Interviewer: What surface of the target does this binder cover?

Designer: A mostly helical, largely hydrophobic face of 3-demethoxyubiquinol 3-hydroxylase from Burkholderia mallei. The 83-residue minibinder lays two helices across it. All structures and binding outcomes here are computed predictions, not measurements.

Interviewer: The target sequence is: MVFDELITEFDRGLRSIAGVSRMSRPVPKPAAAAPAELSAAERKHAAGLMRVNHVGEVCAQALYQAQKLTTSSAGLKEMFEHAAREEEDHLAWTAHRLKDLDSRPSLLNPLWYAGALAIGVVAGRLGDKVSLGFMAETERQVESHLDGHLSELPAADAESRAIVEQMRADEVKHGKSATDAGGIELPMPARMLMRAASKVMTSTAYYL

The starting binder is: HLSPGEKKEKKKEKNRILNVTAILLKIFEKGLKAAIAFLEKQVKETGDKELAEDLKKIVKPDKKVLEEDVPAIAAEIPKEKAQ

Co-folded model of the target and the binder:
Amino acid sequence: MVFDELITEFDRGLRSIAGVSRMSRPVPKPAAAAPAELSAAERKHAAGLMRVNHVGEVCAQALYQAQKLTTSSAGLKEMFEHAAREEEDHLAWTAHRLKDLDSRPSLLNPLWYAGALAIGVVAGRLGDKVSLGFMAETERQVESHLDGHLSELPAADAESRAIVEQMRADEVKHGKSATDAGGIELPMPARMLMRAASKVMTSTAYYL
Amino acid sequence: HLSPGEKKEKKKEKNRILNVTAILLKIFEKGLKAAIAFLEKQVKETGDKELAEDLKKIVKPDKKVLEEDVPAIAAEIPKEKAQ
């Protein structure tokens, strides 16, 4: 019931903040042969980009969890649960890669999670169409920064690229699902404010 | 295309979304400033030079977005009807 949902989402939130996430699908692998060596500078840059990707998934996870708890639609609860499960894979894949790069998740994950959770609760209270609109906008912005990272990753970093490509494909599906379920297009100033928040998050998470 | 009543309802929903988004961003800004201050204190107490360097890289750019770019976007939002 409500207590069971709260306990489940509390547990998921703790795993997201701690950087310990469940993985239902294996880490995506590059199609081609042996991994290339990365220079120290390339490893640090790739780690910064993967940390940004990991933070994006922390935020997406929190948003979907909050929206799942606030909607009364059983169909939307299932849609948000499905999206949250895929985001757990993304969290696990990006955390795995960060460890391989001798790096760490963001020191500010509790802040990112709490902020996104607050947005999700408020969006859910504004109604399902608005909530789906926030979901669609979030997925669009995640897709956009993943596209940018595909070009910014070191050319030799096929392992990170394989992860980003699968994450991008999943996020495109999530955005389409939200729009098809009736999500509104948020007003342009709201989309710009969300973009500004995303810019602060990405520029901060690259280092911290 | 839309009746006057339908246009008024759509404008009220748009303004509600805009105002909520702006309020949430302001709360986020406060949380971020507090988290950065906490990390700056940790640097001072531990002498962690790598963390200190990373904090220097983000403080000015984040401040610019939150104190200049966000208010500029918010200034383009129509004010509540009550005015």
């Amino acid at each position: 019931m409500v207590f069971d949902e709260l306990i489940t989402e509390f547990d998921r939130g703790l795993r997201s903040i701690a950087g310990v996430s469940r993985m239902s699908r294996p880490v995506p692998k590059p199609a081609a042969a042996a991994p290339a060596e990365l220079s120290a500078a390339e490893r640090k840059h790739a780690a910064g980009l993967m940390r940004v990707n990991h933070v994006g998934e922390v935020c997406a996870q929190a948003l979907y969890q909050a929206q799942k708890l606030t909607t009364s639609s059983a169909g939307l609860k299932e849609m948000f649960e499905h999206a949250a499960r895929e985001e757990e894979d993304h969290l696990a894949w990006t955390a795995h890669r960060l460890k391989d790069l001798d790096s760490r998740p963001s020191l500010l994950n509790p802040l990112w999670y709490a902020g996104a959770l607050a947005i999700g609760v408020v969006a859910g209270r504004l109604g399902d169409k608005v909530s789906l609109g926030f979901m669609a906008e979030t997925e669009r912005q995640v897709e956009s920064h993943l596209d940018g990272h595909l070009s910014e990753l070191p050319a030799a970093d096929a392992e990170s690229r394989a992860i980003v490509e699968q994450m991008r494909a999943d996020e495109v599906k999530h955005g389409k699902s939200a729009t098809d379920a009736g999500g509104i297009e948020l007003p342009m100033p709201a989309r710009m404010l969300m973009r500004a928040a995303s810019k602060v998050m990405t520029s901060t998470a690259y280092y911290l | 295309h839309l009746s006057p009543g339908e246009k008024k309802e759509k404008k009220k929903e748009k303004n509600r979304i805009l105002n909520v988004t702006a309020i949430l961003l302001k709360i986020f800004e406060k949380g971020l400033k507090a988290a950065i201050a906490f990390l700056e204190k940790q640097v001072k107490e531990t002498g962690d030079k790598e963390l200190a360097e990373d904090l220097k890289k983000i403080v000015k750019p984040d401040k610019k977005v939150l104190e200049e770019d966000v208010p500029a976007i918010a200034a383009e939002i129509p004010k509540e009807k009550a005015q």

What happens with the binder substitutions K12E and K41E?

Designer: Both lysines sit in helix 1 without steady target contact. Predicted affinity is essentially unchanged, so the starting design stays. Neither glutamate engages the target, which probably explains why reversing these charges matters little.

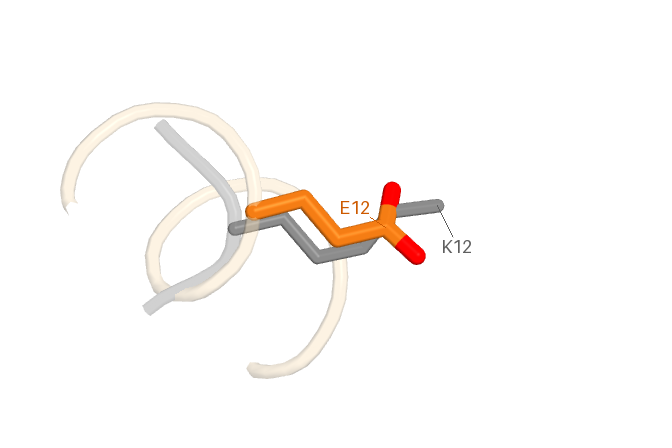
K12E, with the old side chain gray and the new one orange; target residues, blue in close-ups, are too distant to appear. Each close-up shows one of several predicted models, with close polar atoms joined by dashes; a bond that most other predictions lack is treated as absent in the text.

Interviewer: What about I23T, L39F and D54N?

Designer: In helix 1, Ile23 has no steady contact and Leu39 grazes target Leu108 and Leu208. Asp54, in helix 2, rests on target Tyr207. Predicted affinity increases, making this the best design so far. Phe39 packs against target Leu107 and Leu108, while Asn54 adds a hydrogen bond to Tyr207's backbone. Either could help, but this mutant cannot apportion credit.

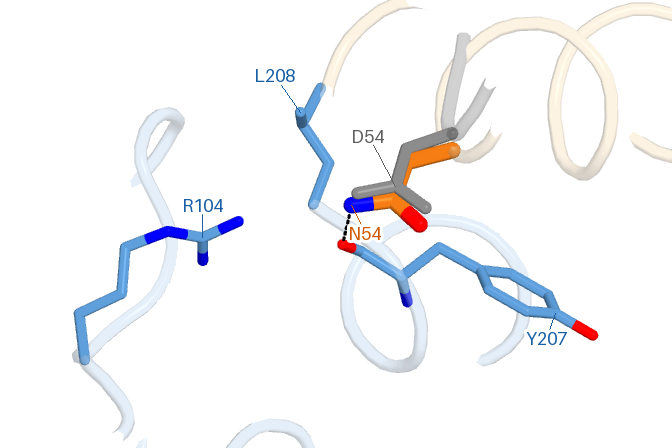
D54N beside target Arg104, Tyr207 and Leu208.

Interviewer: And adding I17Y and F28L?

Designer: Ile17 touches target Val130, Phe134 and Pro187; Phe28 touches target Trp112 and Val200. Predicted affinity decreases sharply. Tyr17 trades Phe134 for target Ile184 and Leu186, while Leu28 keeps both partners and adds target Ala197. A polar hydroxyl may suit the first patch poorly, or leucine may fill the second less well.

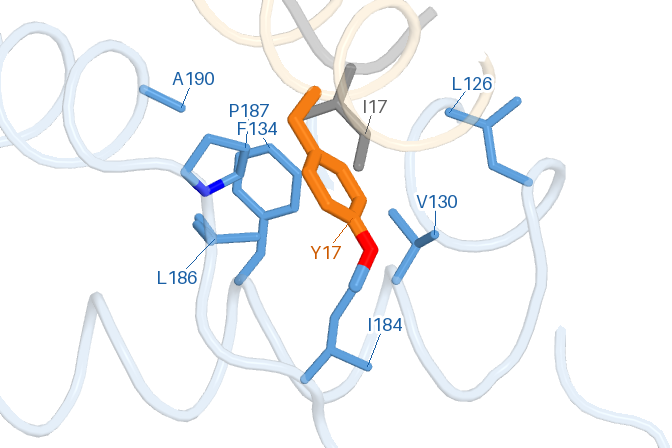
I17Y among target residues including Val130, Phe134, Ile184 and Pro187.

Interviewer: How do E9A, K14T and V43I fare?

Designer: Of these helix 1 residues, only Lys14 has a steady partner, target Pro187. Predicted affinity holds level, and none is kept. Thr14 still meets Pro187, suggesting that this contact needs no long, charged side chain.

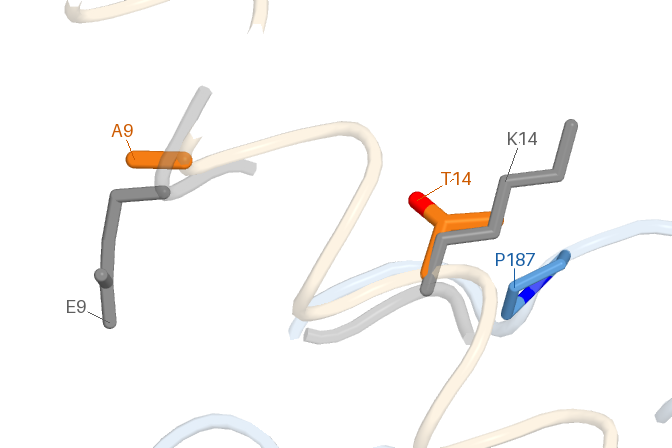
K14T and E9A, with target Pro187.

Interviewer: What do L25F, D69W and V70I do?

Designer: Leu25 lies against target Leu193 and Ala197. In helix 2, Asp69 brushes target Lys199, and Val70 brushes target Leu193 and Ala196. Together the substitutions decrease predicted affinity. Phe25 reaches Ala196 and Ala197, Trp69 meets target Met192, and Ile70 meets Leu193, but binder Ile58 and Asp62 lose packing. The added bulk may unsettle helix 2.

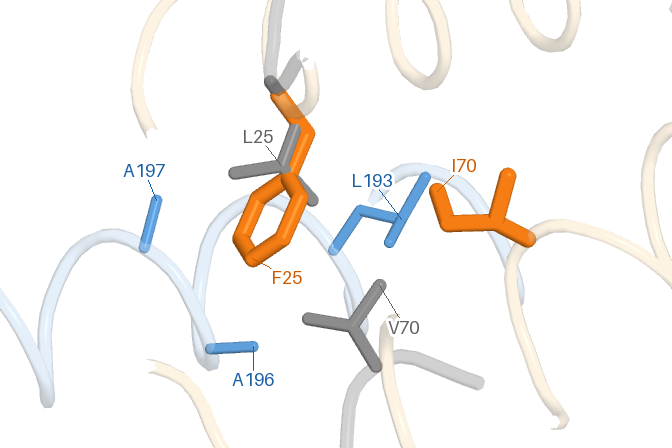
L25F and V70I near target Leu193, Ala196 and Ala197.

Interviewer: What about F38A with N54D?

Designer: Phe38 has no steady contact, while Asn54 hydrogen-bonds to the backbone of target Tyr207. There is little change in predicted affinity, so both stay as they were. Asp54 loses that bond but still rests on Tyr207, which suggests the bond is dispensable.

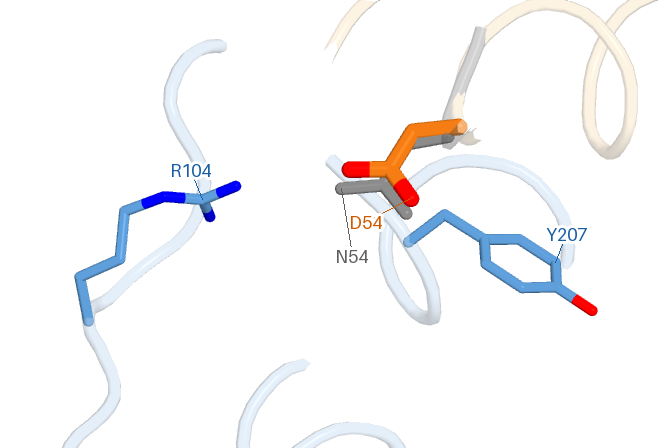
N54D with target Arg104 and Tyr207.

Interviewer: And R16Y with T21Q?

Designer: Arg16 skims target Leu126, and Thr21 sits against target Ala190 and Leu193. A large decrease in predicted affinity follows. The binder cannot be placed reliably, so its new contacts are unknown. Glutamine's polar amide may fit that hydrophobic patch badly, though Tyr16 could also be responsible.

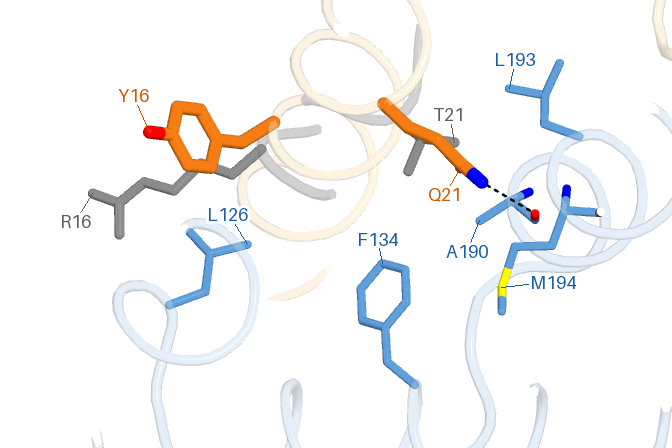
T21Q and R16Y, with target residues including Leu126, Ala190 and Leu193.

Interviewer: What does K14T do alone?

Designer: Lys14 leans on target Pro187. Predicted affinity stays about the same, and lysine remains. Threonine preserves the contact, so a little nonpolar surface seems sufficient here.

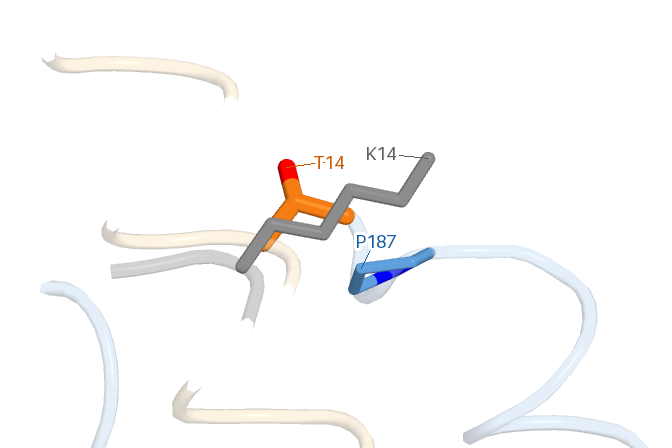
K14T next to target Pro187.

Interviewer: How about T21W and I58A?

Designer: Thr21 touches target Ala190 and Leu193, while Ile58, in helix 2, touches target Thr204, Tyr207 and Leu208. This pair increases predicted affinity and joins the best design so far. Trp21 meets target Phe134 and Ala190, and Ala58 hardly reaches the target. Binder Phe28 gains target Leu193 and Ala196, so the helices may settle differently, through either substitution.

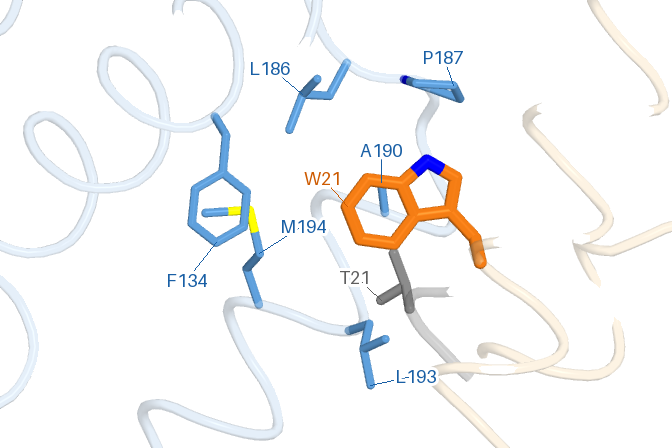
T21W amid target residues including Phe134, Ala190 and Leu193.

Interviewer: What happens with A58I on that design?

Designer: Ala58 only grazes target Ser203, Thr204, Tyr207 and Leu208. Predicted affinity decreases greatly, so alanine stays. Isoleucine regains its earlier contacts, but the binder shifts and Phe28 loses target Leu193 and Ala196. A small residue at 58 probably lets the rest of the interface seat better.

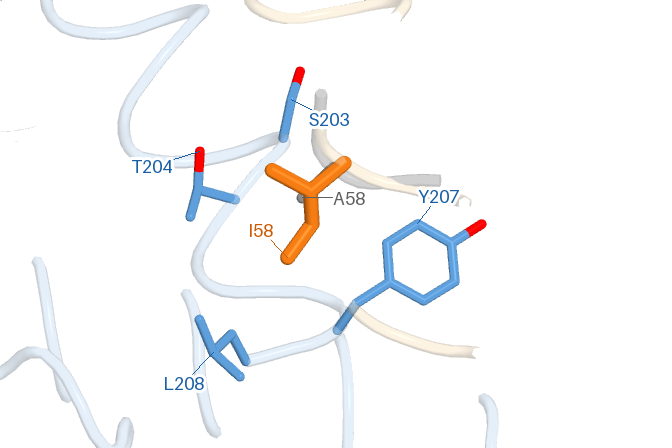
A58I facing target Ser203, Thr204, Tyr207 and Leu208.

Interviewer: And V20P?

Designer: Val20, within helix 1, contacts target Leu126. Here predicted affinity decreases. Pro20 touches target Val122 as well as Leu126, but distant contacts with target Tyr207 and Leu208 are lost. Proline lacks the backbone hydrogen-bond donor a helix uses, so it may distort the binder.

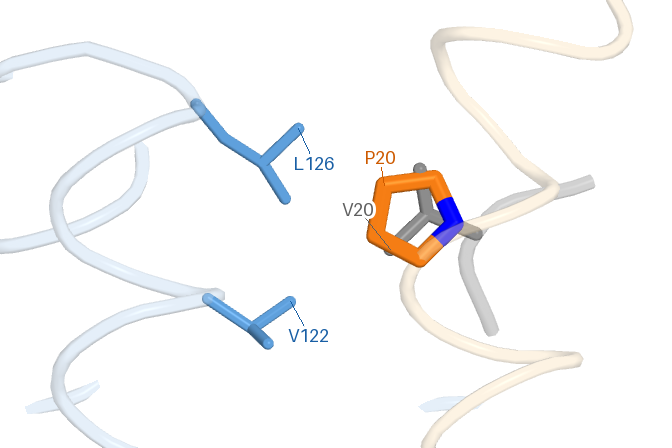
V20P beside target Val122 and Leu126.

Interviewer: What about L24A?

Designer: Leu24 makes only glancing contact with target Val122 and Leu193. The mutant shows a steep decrease in predicted affinity. Ala24 touches target Ile119, while binder Phe28 loses target Leu193, Ala196 and Ala197. Leucine may brace that phenylalanine, one helical turn away, despite making little direct contact itself.

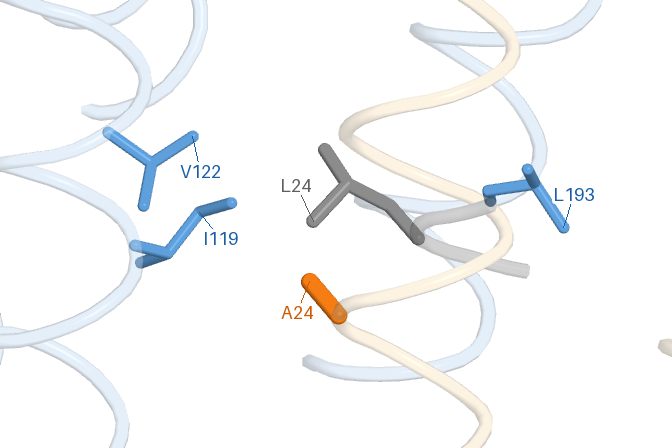
L24A with target Ile119, Val122 and Leu193.

Interviewer: How does D69E fare?

Designer: Asp69 now lies against target Ala196 and forms a salt bridge with target Lys199. Predicted affinity hardly moves, and aspartate stays. Glutamate gives up the packing but keeps the salt bridge, so either acid seems able to partner the lysine.

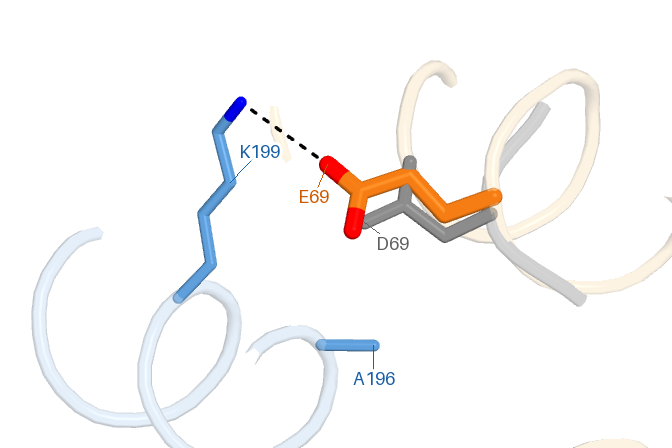
D69E near target Ala196 and Lys199.

Interviewer: And V65D, E76V and I77M?

Designer: Val65 nestles against target Ala196, Lys199 and Val200. Glu76 touches target Pro189 and Met192, and Ile77, in the following loop, also touches Pro189. Predicted affinity decreases markedly, and no dependable binding arrangement emerges. Burying a charge at 65 is a plausible cause, though the other substitutions may contribute.

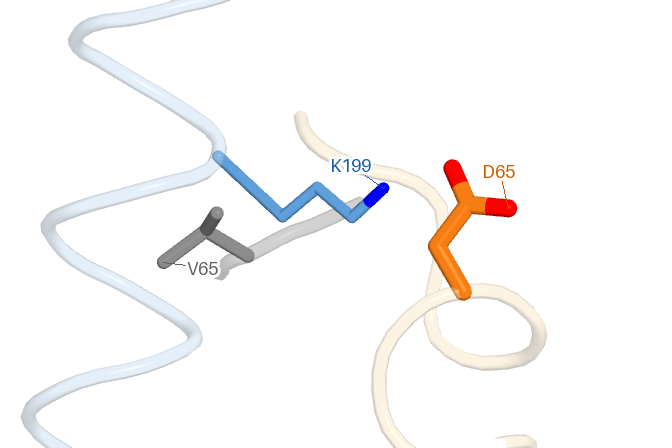
V65D with target Lys199, the old binder overlaid on the new pose.

Interviewer: What about V65L?

Designer: That replaces the same valine facing target Ala196, Lys199 and Val200. Predicted affinity is comparable, so valine is retained. Leucine keeps those partners, suggesting room for a slightly larger hydrophobic side chain.

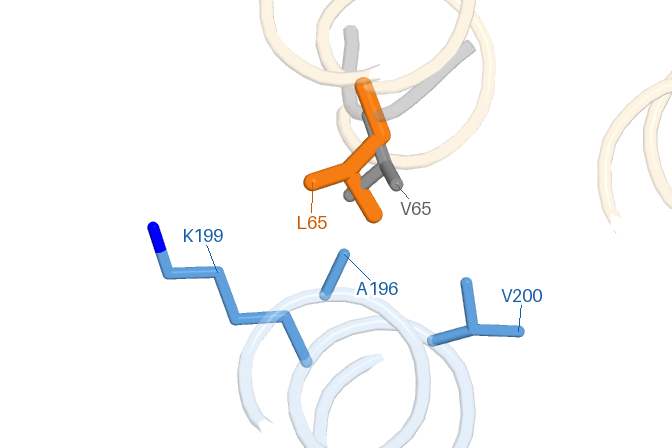
V65L against target Ala196, Lys199 and Val200.

Interviewer: What do L25W and L51Y do?

Designer: Leu25 now just brushes target Leu193, and Leu51, in helix 2, brushes target Leu107 and Leu208. They leave predicted affinity much the same, and neither is kept. Trp25 settles on Leu193 and Tyr51 on Leu208, but binder Val65, Ile73 and Ile77 lose contacts, perhaps offsetting the gains.

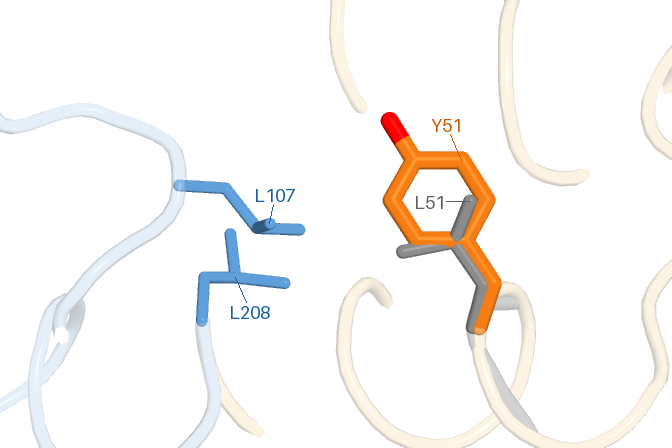
L51Y beside target Leu107 and Leu208.

Interviewer: How about V65N with I73V?

Designer: Val65 contacts target Ala196, Lys199 and Val200; farther along helix 2, Ile73 contacts target Pro189, Met192 and Leu193. The decrease in predicted affinity is large, and the binder's placement is uncertain. As with aspartate, a polar residue at 65 may be costly, but shortening Ile73 could also remove useful packing.

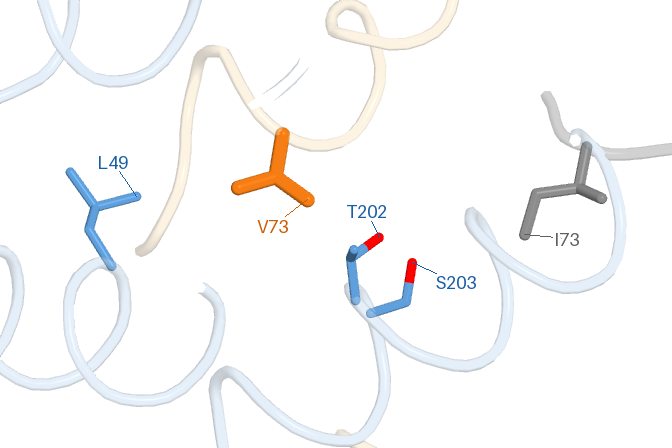
I73V with target Leu49, Thr202 and Ser203, the old binder overlaid on the new pose.

Interviewer: And V20Y, K57W and I73L?

Designer: Val20 meets target Leu126, Lys57 meets target Tyr207, and Ile73 meets target Pro189, Met192 and Leu193. Predicted affinity decreases substantially. The replacements keep most partners, with Tyr20 adding target Val122 and Leu73 losing Pro189. However, the binder shifts and Phe28 loses target Leu193 and Ala196. The altered shapes may prevent close seating, though no single substitution can be blamed.

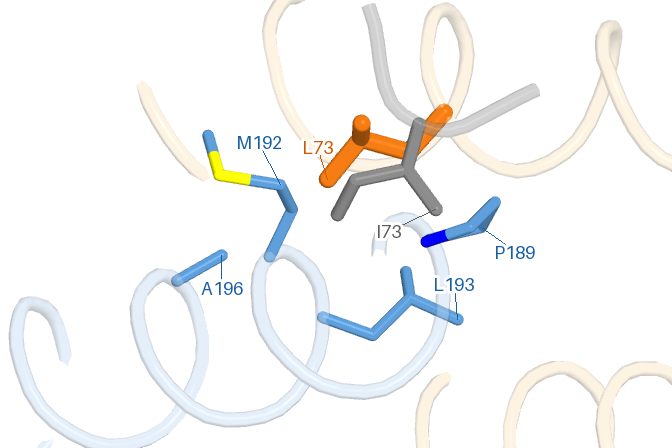
I73L among target Pro189, Met192, Leu193 and Ala196.

Interviewer: What happens with W21T?

Designer: Trp21 rests on target Phe134 and Ala190. With threonine back, predicted affinity increases, giving a new best design so far. Thr21 contacts target Pro189 and Leu193, binder Glu13 gains target Val130 and Ile184, and Lys14 regains target Pro187. The compact residue probably lets helix 1 lie closer. It also points to I58A as the source of the earlier pair's gain.

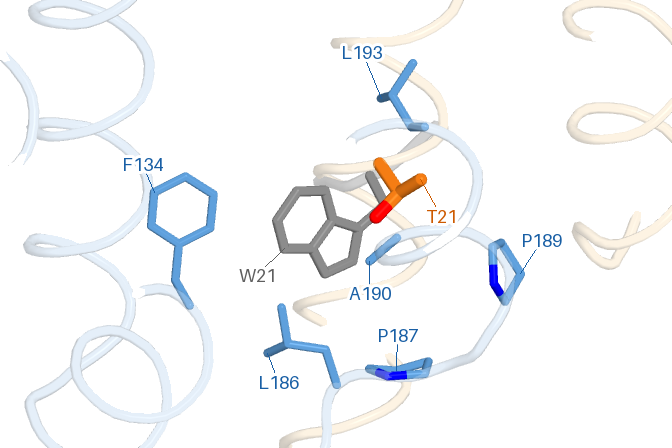
W21T with target residues including Phe134, Pro189, Ala190 and Leu193.

Interviewer: Which design comes out best overall?

Designer: That mutant, which differs from the start by I23T, L39F, D54N and I58A. Its predicted affinity is far higher, and its interface is modelled with confidence.

Its sequence is: HLSPGEKKEKKKEKNRILNVTATLLKIFEKGLKAAIAFFEKQVKETGDKELAENLKKAVKPDKKVLEEDVPAIAAEIPKEKAQ

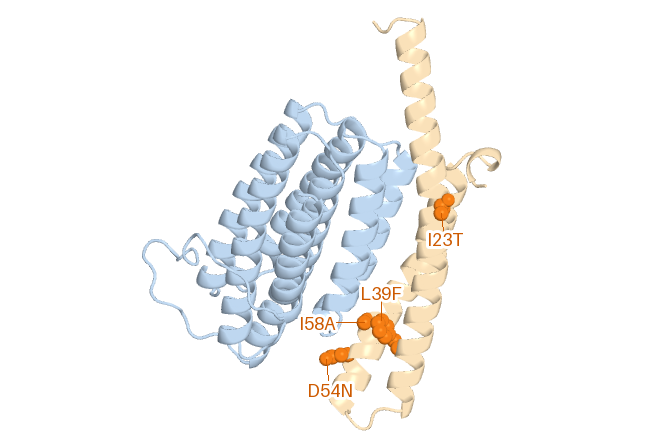
The whole final complex, with the target pale blue, the binder pale orange and side chains that differ from the start as orange spheres.

Interviewer: So what does this target want from a binder?

Designer: The predictions favor a closely seated hydrophobic face. On helix 1, Phe28 covers target Leu193, Ala196, Ala197 and Val200, apparently supported by Leu24. Ile17 meets target Val130 and Pro187, Phe39 now meets target Thr204 and Leu208, and compact threonine is preferred to tryptophan at 21.

On helix 2, they favor small alanine at 58, valine or leucine at 65, and retaining Ile73 against target Met192 and Leu193. Polar contacts accompany this packing: Asp62 hydrogen-bonds to target Ser203 and Thr204, and either acid at 69 pairs with target Lys199.

They disfavor proline at 20, alanine at 24 and isoleucine at 58. Polar residues at 65 also look risky, although that evidence comes only from combined substitutions. Extra local contact is worth little in these predictions when it displaces the rest of the binder.